The target was a lipoprotein from Rhodobacterales.

Target sequence: MILRIALACTLVATPLMATEWRLKEGDRPLNSSELEALAGRTLTFYDDGRSTYSAGGSFSYTYSPANGGGTAFGTYHIAEDGSICTRFRNGLGRCDLYVLNGTRMLLITETGERYPVRPE

Starting nanobody, numbered sequentially along its chain: QVQLQESGGGLVQAGGSLRLSCAASGSTVSKYRMGWYRQAPGKQRELVAVIEDESTNYADSVKGRFTISRDNAKNTVYLQMDSLRPEDTAVYYCNALLPFFGQREYWGQGTQVTVSS

Structure prediction before any mutation:
Amino acid sequence: MILRIALACTLVATPLMATEWRLKEGDRPLNSSELEALAGRTLTFYDDGRSTYSAGGSFSYTYSPANGGGTAFGTYHIAEDGSICTRFRNGLGRCDLYVLNGTRMLLITETGERYPVRPE
Amino acid sequence: QVQLQESGGGLVQAGGSLRLSCAASGSTVSKYRMGWYRQAPGKQRELVAVIEDESTNYADSVKGRFTISRDNAKNTVYLQMDSLRPEDTAVYYCNALLPFFGQREYWGQGTQVTVSS
């Protein structure tokens, strides 16, 4: 009587190693040259809020009047996954992904919301 | 997810005072841009006051009469309303906005403020 013990190797799901960005058809994340070119720019979103990026890694966000106005200050860096991560003086931080879809730039949040940038 | 509950509304005579409270649960108010908005009958909702970190800002119509404040220990935001006028009559809403872009907003159910002459 031959006893065969079969070792069942189940495929284990690969653990998540990085943030999964919720891209749509036609989205192309900005490449490193395009990300570096954000330095010195102010991007206006369709709600009239503005993000300003400085060459020294300073960042600011100016709220639209509908959101009460005022400016929040912090720093930014380009993360390894190509996202822009910001840190503010109050310790809050977030990462967002800029994409082009055709000629239009959009910001995608970690939860998948999409914010178009006004053409310049 | 943040839940917001306003309280402290009611009927008050012109020139009087009222303090609104917004108790938050599910997250801490210090992580958010907190605000008070109001809507009078037949009008669009309008900004009253905001607080983020140590900064405050007010609508021109209430500046000098209203004060927004925050008590992080009680996870509560306040609107102190002084020198009330009949035109301040509205439903007052508390708002929590995740910083930048307005991408995640949470609203309370509102509390009625009625100012009689």
């Amino acid at each position: 009587m031959i006893l065969r013990i079969a070792l069942a190797c189940t495929l284990v799901a690969t653990p998540l190693m990085a943030t999964e960005w919720r891209l749509k058809e036609g989205d192309r994340p900005l490449n490193s040259s395009e990300l570096e070119a954000l330095a010195g720019r102010t991007l206006t979103f369709y709600d009239d809020g503005r993000s300003t990026y400085s060459a020294g890694g300073s960042f600011s966000y100016t709220y639209s009047p509908a959101n009460g106005g005022g400016t929040a200050f912090g720093t930014y860096h380009i993360a390894e996954d190509g996202s822009i991560c910001t840190r503010f003086r109050n310790g809050l931080g977030r990462c967002d992904l800029y994409v082009l879809n055709g000629t239009r730039m959009l910001l995608i949040t970690e939860t998948g919301e999409r914010y178009p940038v006004r053409p310049e | 997810q943040v839940q917001l509950q306003e309280s402290g509304g009611g009927l008050v005579q012109a020139g009087g005072s009222l303090r609104l409270s917004c108790a938050a649960s599910g997250s801490t108010v210090s992580k958010y841009r907190m605000g008070w908005y109001r809507q009078a009958p037949g009008k669009q909702r309008e900004l009253v006051a905001v607080i983020e970190d140590e900064s405050t800002n007010y609508a021109d119509s209430v500046k000098g009469r209203f004060t927004i404040s925050r008590d992080n220990a009680k996870n509560t935001v306040y609107l102190q309303m002084d020198s009330l006028r009949p035109e301040d009559t509205a439903v007052y809403y508390c708002n929590a906005l995740l910083p930048f872009f307005g991408q995640r907003e949470y609203w309370g159910q509102g509390t009625q403020v009625t100012v009689s002459s």

Every structure described here, like every gain, loss or tie, was computed rather than measured.

The first candidate combined R33Q in the nanobody's CDR1 loop with P99A and G102N in CDR3. The starting design had no reliable placement on the target, so the old residues had no contacts to assign. Predicted binding was reduced. The candidate's placement was also uncertain, and no single edit could be blamed.

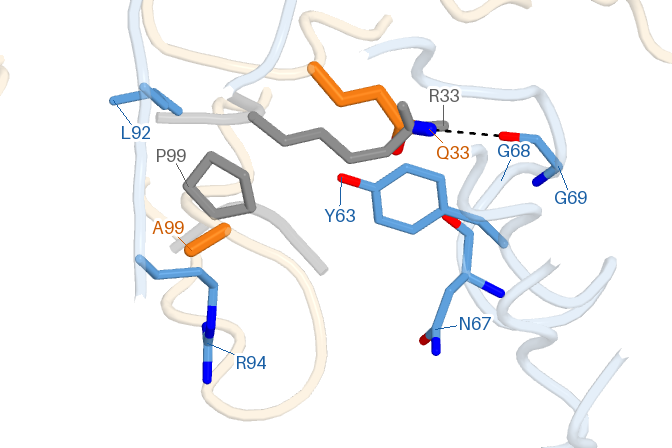
R33Q and P99A, with old side chains in gray, new ones in orange and target residues, including Y63, N67 and R94, in blue. Throughout, dashed lines are the polar contacts of just the one model drawn; the discussion ignores those that don't recur across predictions.

Next came E52K in CDR2 with P99H and F101K in CDR3, again at positions with unknown contacts. This candidate scored below the starting design. It added positive charge, but without a trustworthy complex there was no telling whether that mattered.

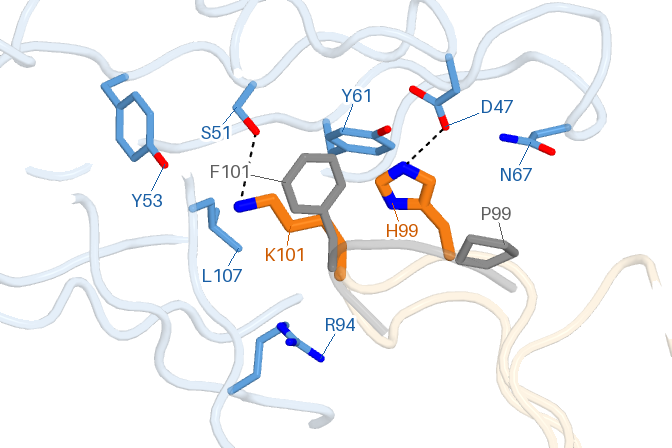
F101K and P99H near target D47, Y61 and R94, with the old binder laid onto the new pose.

K31R exchanged a CDR1 lysine, its partners unresolved, for arginine. Predicted binding was essentially unchanged, and the lysine stayed. The pose remained doubtful, though a tie was plausible for a swap between long, positive side chains.

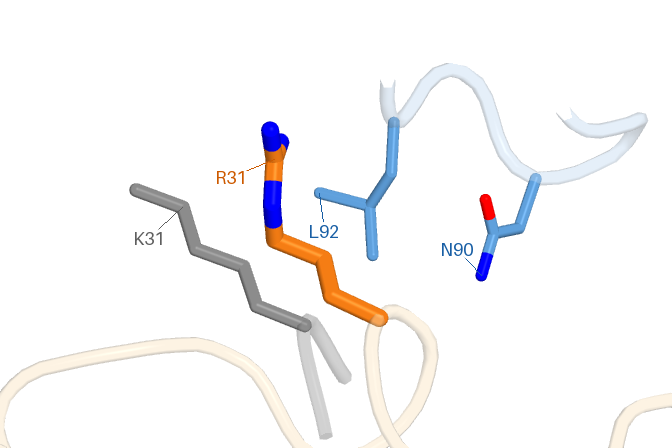
K31R beside target N90 and L92.

R33N shortened a CDR1 arginine, likewise without assignable contacts, to a neutral amide. The candidate underperformed in silico. No dependable pose emerged to explain why, but this lone edit suggested that arginine's length or charge was useful.

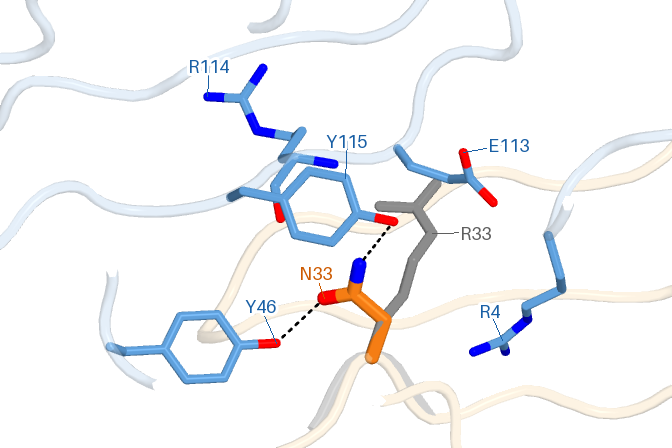
R33N with target Y46, E113 and Y115, with the old binder superposed on the new pose.

F100G removed an aromatic side chain from CDR3, whose position on the target was still unsettled. It was predicted to bind better and became the current lead. The complex could now be modelled with confidence, with G100 just grazing target Y61, Y63 and F88. Glycine may have helped by making room, or by allowing a backbone turn that seated its neighbours.

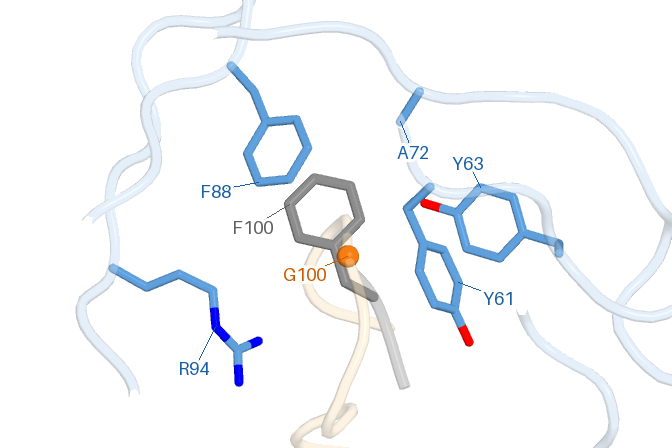
F100G among target Y61, Y63 and F88.

On that lead, F101P replaced a CDR3 ring that rested against target F45 and Y61 while its backbone hydrogen-bonded to target R94. The candidate scored below the current lead. Confidence in the pose disappeared, perhaps because this version of the loop could not accommodate proline's restricted backbone.

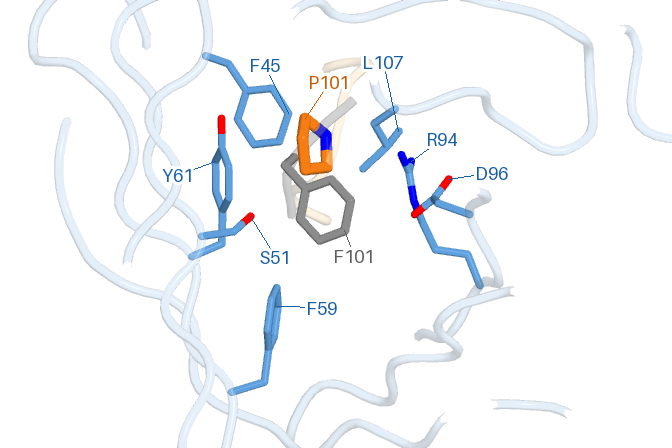
F101P near target F45, Y61 and R94.

Q103L replaced a CDR3 glutamine that hydrogen-bonded to target Y61. Predicted binding was reduced. Leucine lay against target Y63, while the binder's L97 lost its own packing there. In this loop, the edit seemed to give up a hydrogen bond merely to trade one nonpolar contact for another.

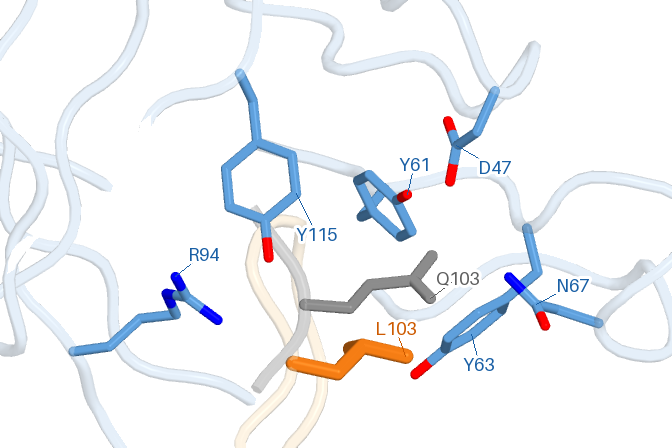
Q103L beside target Y61 and Y63.

The following candidate combined L98E, F101P and R104K in CDR3. On the target, L98 had touched L92, R104 had touched T111, and F101 had met F45 and Y61 with a backbone bond to R94. The trio scored far above the current lead and was carried forward alongside G100.

P101 kept the phenylalanine's contacts and added target L107, while E98 and K104 made only glancing contact. Elsewhere, the binder's L97 settled against target N67, and the backbones of P99 and G100 gained hydrogen bonds to target R94 and Y61, respectively. The loop appeared to fit better as a whole. Since F101P alone had scored worse, its effect probably depended on one or both accompanying edits.

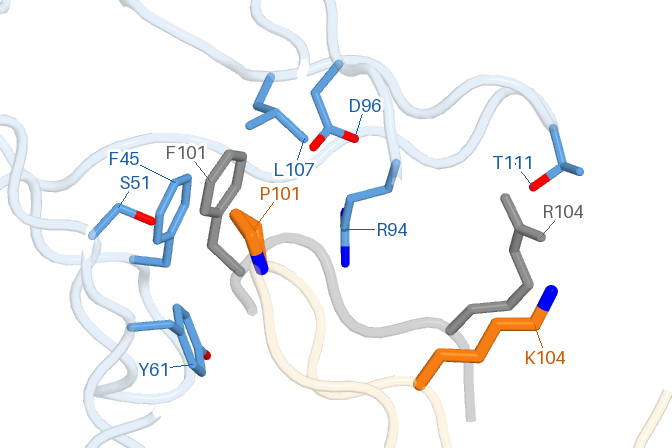
F101P and R104K with target F45, Y61, R94, L107 and T111.

D53L changed a CDR2 aspartate that only brushed target N90. The candidate scored level with the current lead and was not kept. Leucine packed against target R89 and N90, but such polar neighbours may have offered little reward for a hydrophobic side chain.

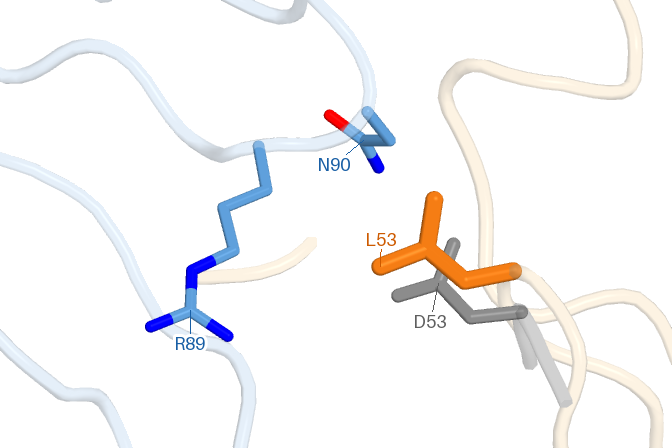
D53L next to target R89 and N90.

Q103L was then tried in the revised CDR3. Here the glutamine hydrogen-bonded to target D47, S64 and N67, including the S64 backbone, and lay against target Y61 and Y63. The candidate outperformed the current lead in silico and replaced it.

Leucine gave up those bonds but kept both tyrosines. The binder's P99 gained packing against the same rings, and its Y32 reached target L92. In exchange, P99 left L92, and the backbone bonds from P99 and G100 were lost. Better nonpolar packing probably outweighed these losses. The same edit had lowered predicted binding earlier, so its value depended on the surrounding loop.

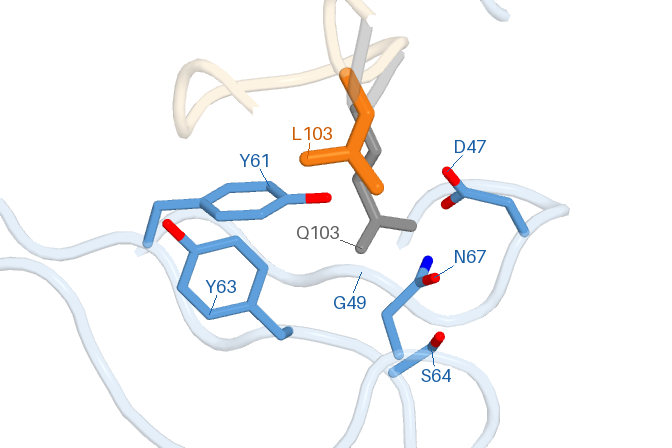
Q103L among target D47, Y61, Y63, S64 and N67.

L97I, P99V and L103Y arrived together in CDR3. L97 had touched target N67, P99 had nestled among target Y61, Y63, A72 and F88, and L103 had shared those tyrosines. Predicted binding was sharply reduced. I97 had no stable contact, V99 kept only F88 while gaining a backbone bond to target R94, and Y103 skimmed target D47 and Y115. The binder's Y32, Y37 and E98 also lost contacts. Leaving the tyrosine pair was a likely cost, though no edit was isolated.

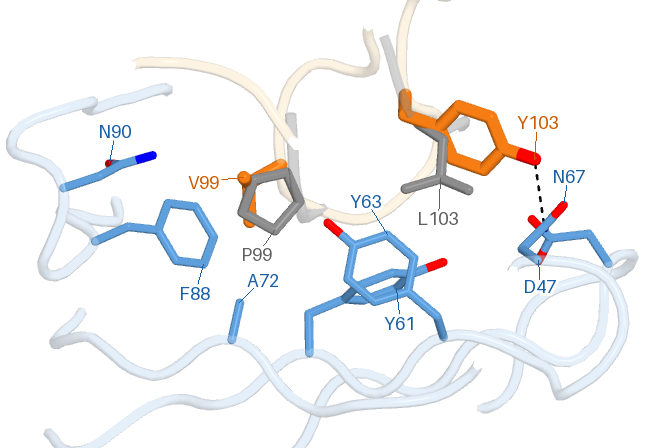
P99V and L103Y near target Y61, Y63 and F88.

Another CDR3 candidate carried G100Y, P101S and L103F. G100 had lightly touched target Y61, F88 and R94; P101 had packed against target F45, Y61 and L107; and L103 had covered the tyrosine pair. It was predicted to bind far worse.

New contacts were plentiful: Y100 met target A72, F88, N90 and L92 and formed hydrogen bonds, while F103 moved to target F45, L107 and Y115. However, S101 hardly engaged, losing proline's backbone bond to target R94, and the binder's K31, Y32 and E98 lost their holds on target N90 and L92. The larger rings may have forced a less favourable loop arrangement.

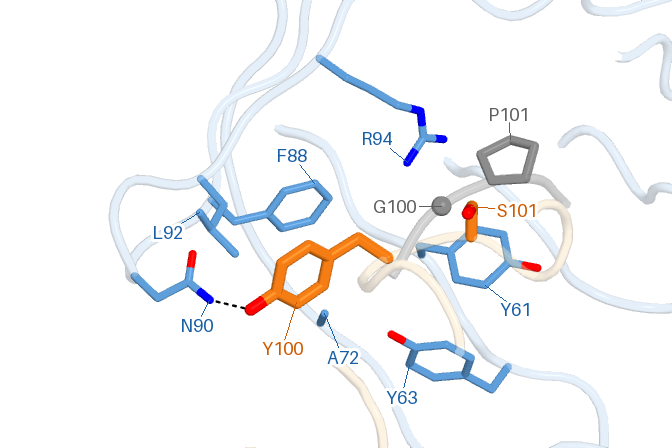
G100Y and P101S with target Y63, F88, N90 and R94.

G100D, P101D and G102K put charges into CDR3. The glycines had made only light contact, G102 with target D47 and Y115, while P101 had occupied the patch around target F45. The candidate scored far below the current lead and could no longer be placed reliably. Burying charge against nonpolar residues, or disturbing a turn built from glycine and proline, could each have contributed.

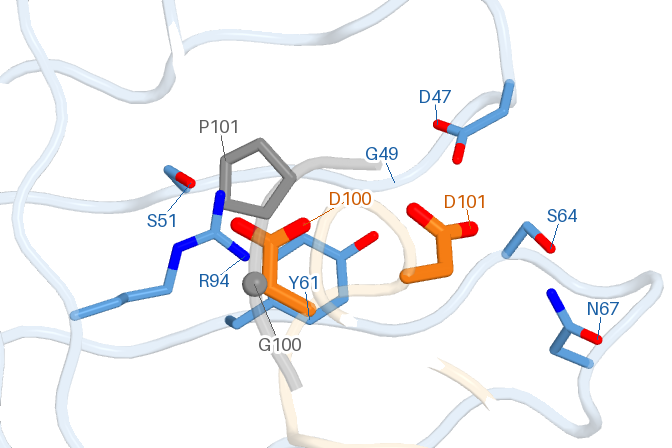
P101D and G100D near target Y61 and R94, with the variant laid onto the earlier design's pose.

L97I, on its own, altered the branching of the CDR3 side chain touching target N67. Predicted binding was about the same, so leucine remained. Isoleucine only grazed target Y63, and the binder's P99 lost its packing against target Y61. The tie suggested that the earlier drop with L97I owed more to P99V, L103Y or the combination.

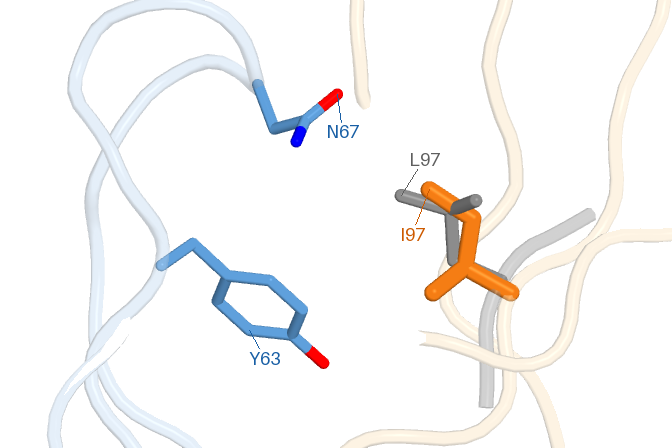
L97I beside target Y63 and N67.

L97Y, G102S and L103W enlarged CDR3 residues that had, respectively, touched target N67, brushed target D47 and Y115, and covered the tyrosine pair. The candidate underperformed badly in silico. Y97 reached target Y63, W103 shifted to target Y115, and S102 barely engaged. The binder's P99 lost both tyrosines and P101 lost its bond to target R94, as though the added bulk had displaced the loop.

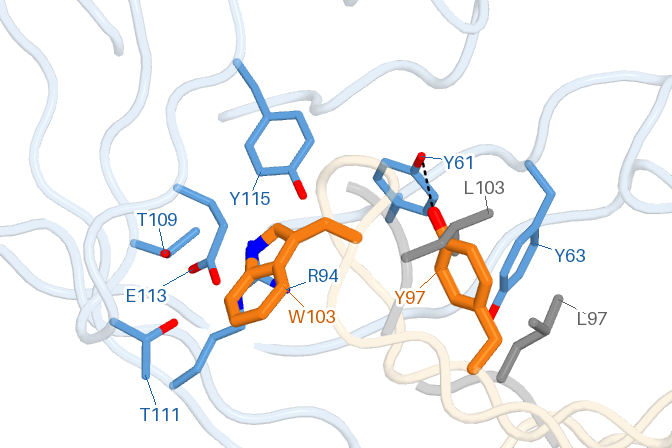
L103W and L97Y with target Y61, Y63 and Y115.

L97M, G100R and P101V changed the CDR3 leucine at target N67, the glycine near target R94 and the proline on the target's F45 patch. Predicted binding fell steeply. M97 kept its partner, and V101 retained much of proline's packing and its backbone bond. R100, however, pressed against the similarly positive target R94, and the binder's Y32 and P99 lost some packing. Repulsion or crowding was a plausible cause, although G100R was not tested alone.

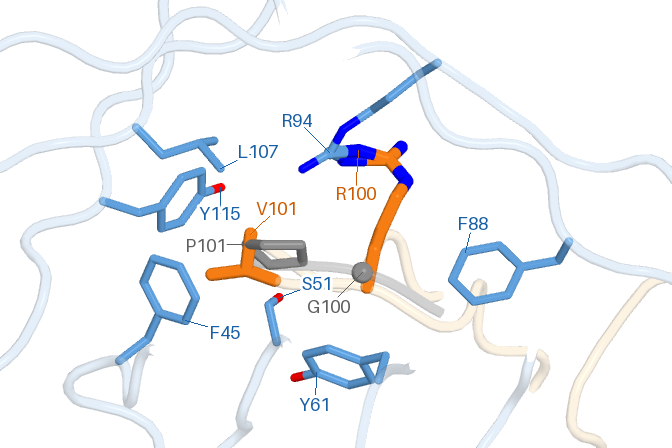
P101V and G100R near target F45, R94 and L107.

L97F put an aromatic ring in place of the CDR3 leucine touching target N67. It scored about even with the current lead, which stayed. Phenylalanine packed against the same residue, so its extra size apparently added little.

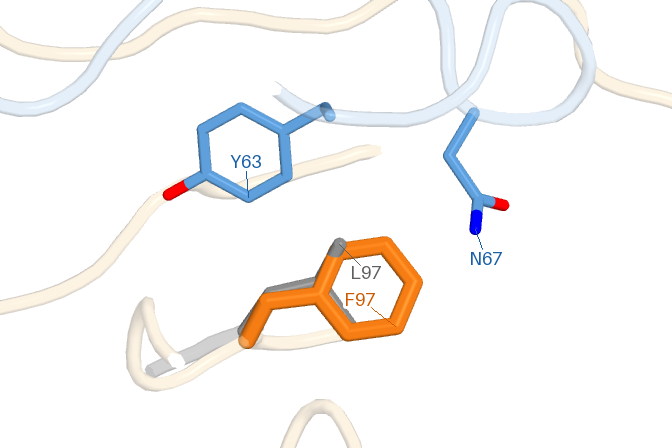
L97F alongside target Y63 and N67.

The best design overall carried L98E, F100G, F101P, Q103L and R104K. It had a confidently modelled interface and was predicted to bind far better than the start.

Final sequence: QVQLQESGGGLVQAGGSLRLSCAASGSTVSKYRMGWYRQAPGKQRELVAVIEDESTNYADSVKGRFTISRDNAKNTVYLQMDSLRPEDTAVYYCNALEPGPGLKEYWGQGTQVTVSS

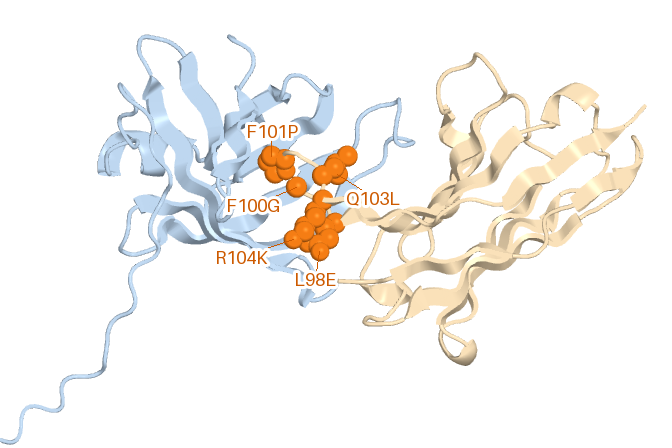
The final complex, with the target in pale blue, the binder in pale orange and side chains that differ from the start as orange spheres.

Against this target, the predictions favour a compact CDR3 lying across an aromatic surface. That means proline at 99 against target Y61, Y63, A72 and F88, glycine at 100, and proline at 101 against target F45, Y61 and L107, with a backbone bond to target R94. Leucine at 103 adds packing on the tyrosine pair. P101 and L103 were favoured only in a loop that also carried E98 and K104, so these residues are best treated as a set.

Around that core, the modelled binder uses Y32 and E98 to pack against target L92, and the K31 backbone to bond to target N90. Polar side chains at R33, Y37, E52 and N57 hydrogen-bond to the target loop spanning Y63 to G69, with arginine preferred over asparagine at 33. Binder positions 31, 53 and 97 tolerated the single edits tried without predicted gain. The predictions disfavour combinations that put bulk or charge at 100 to 102, replace the prolines, or add a large aromatic ring at 103, even when they create new contacts.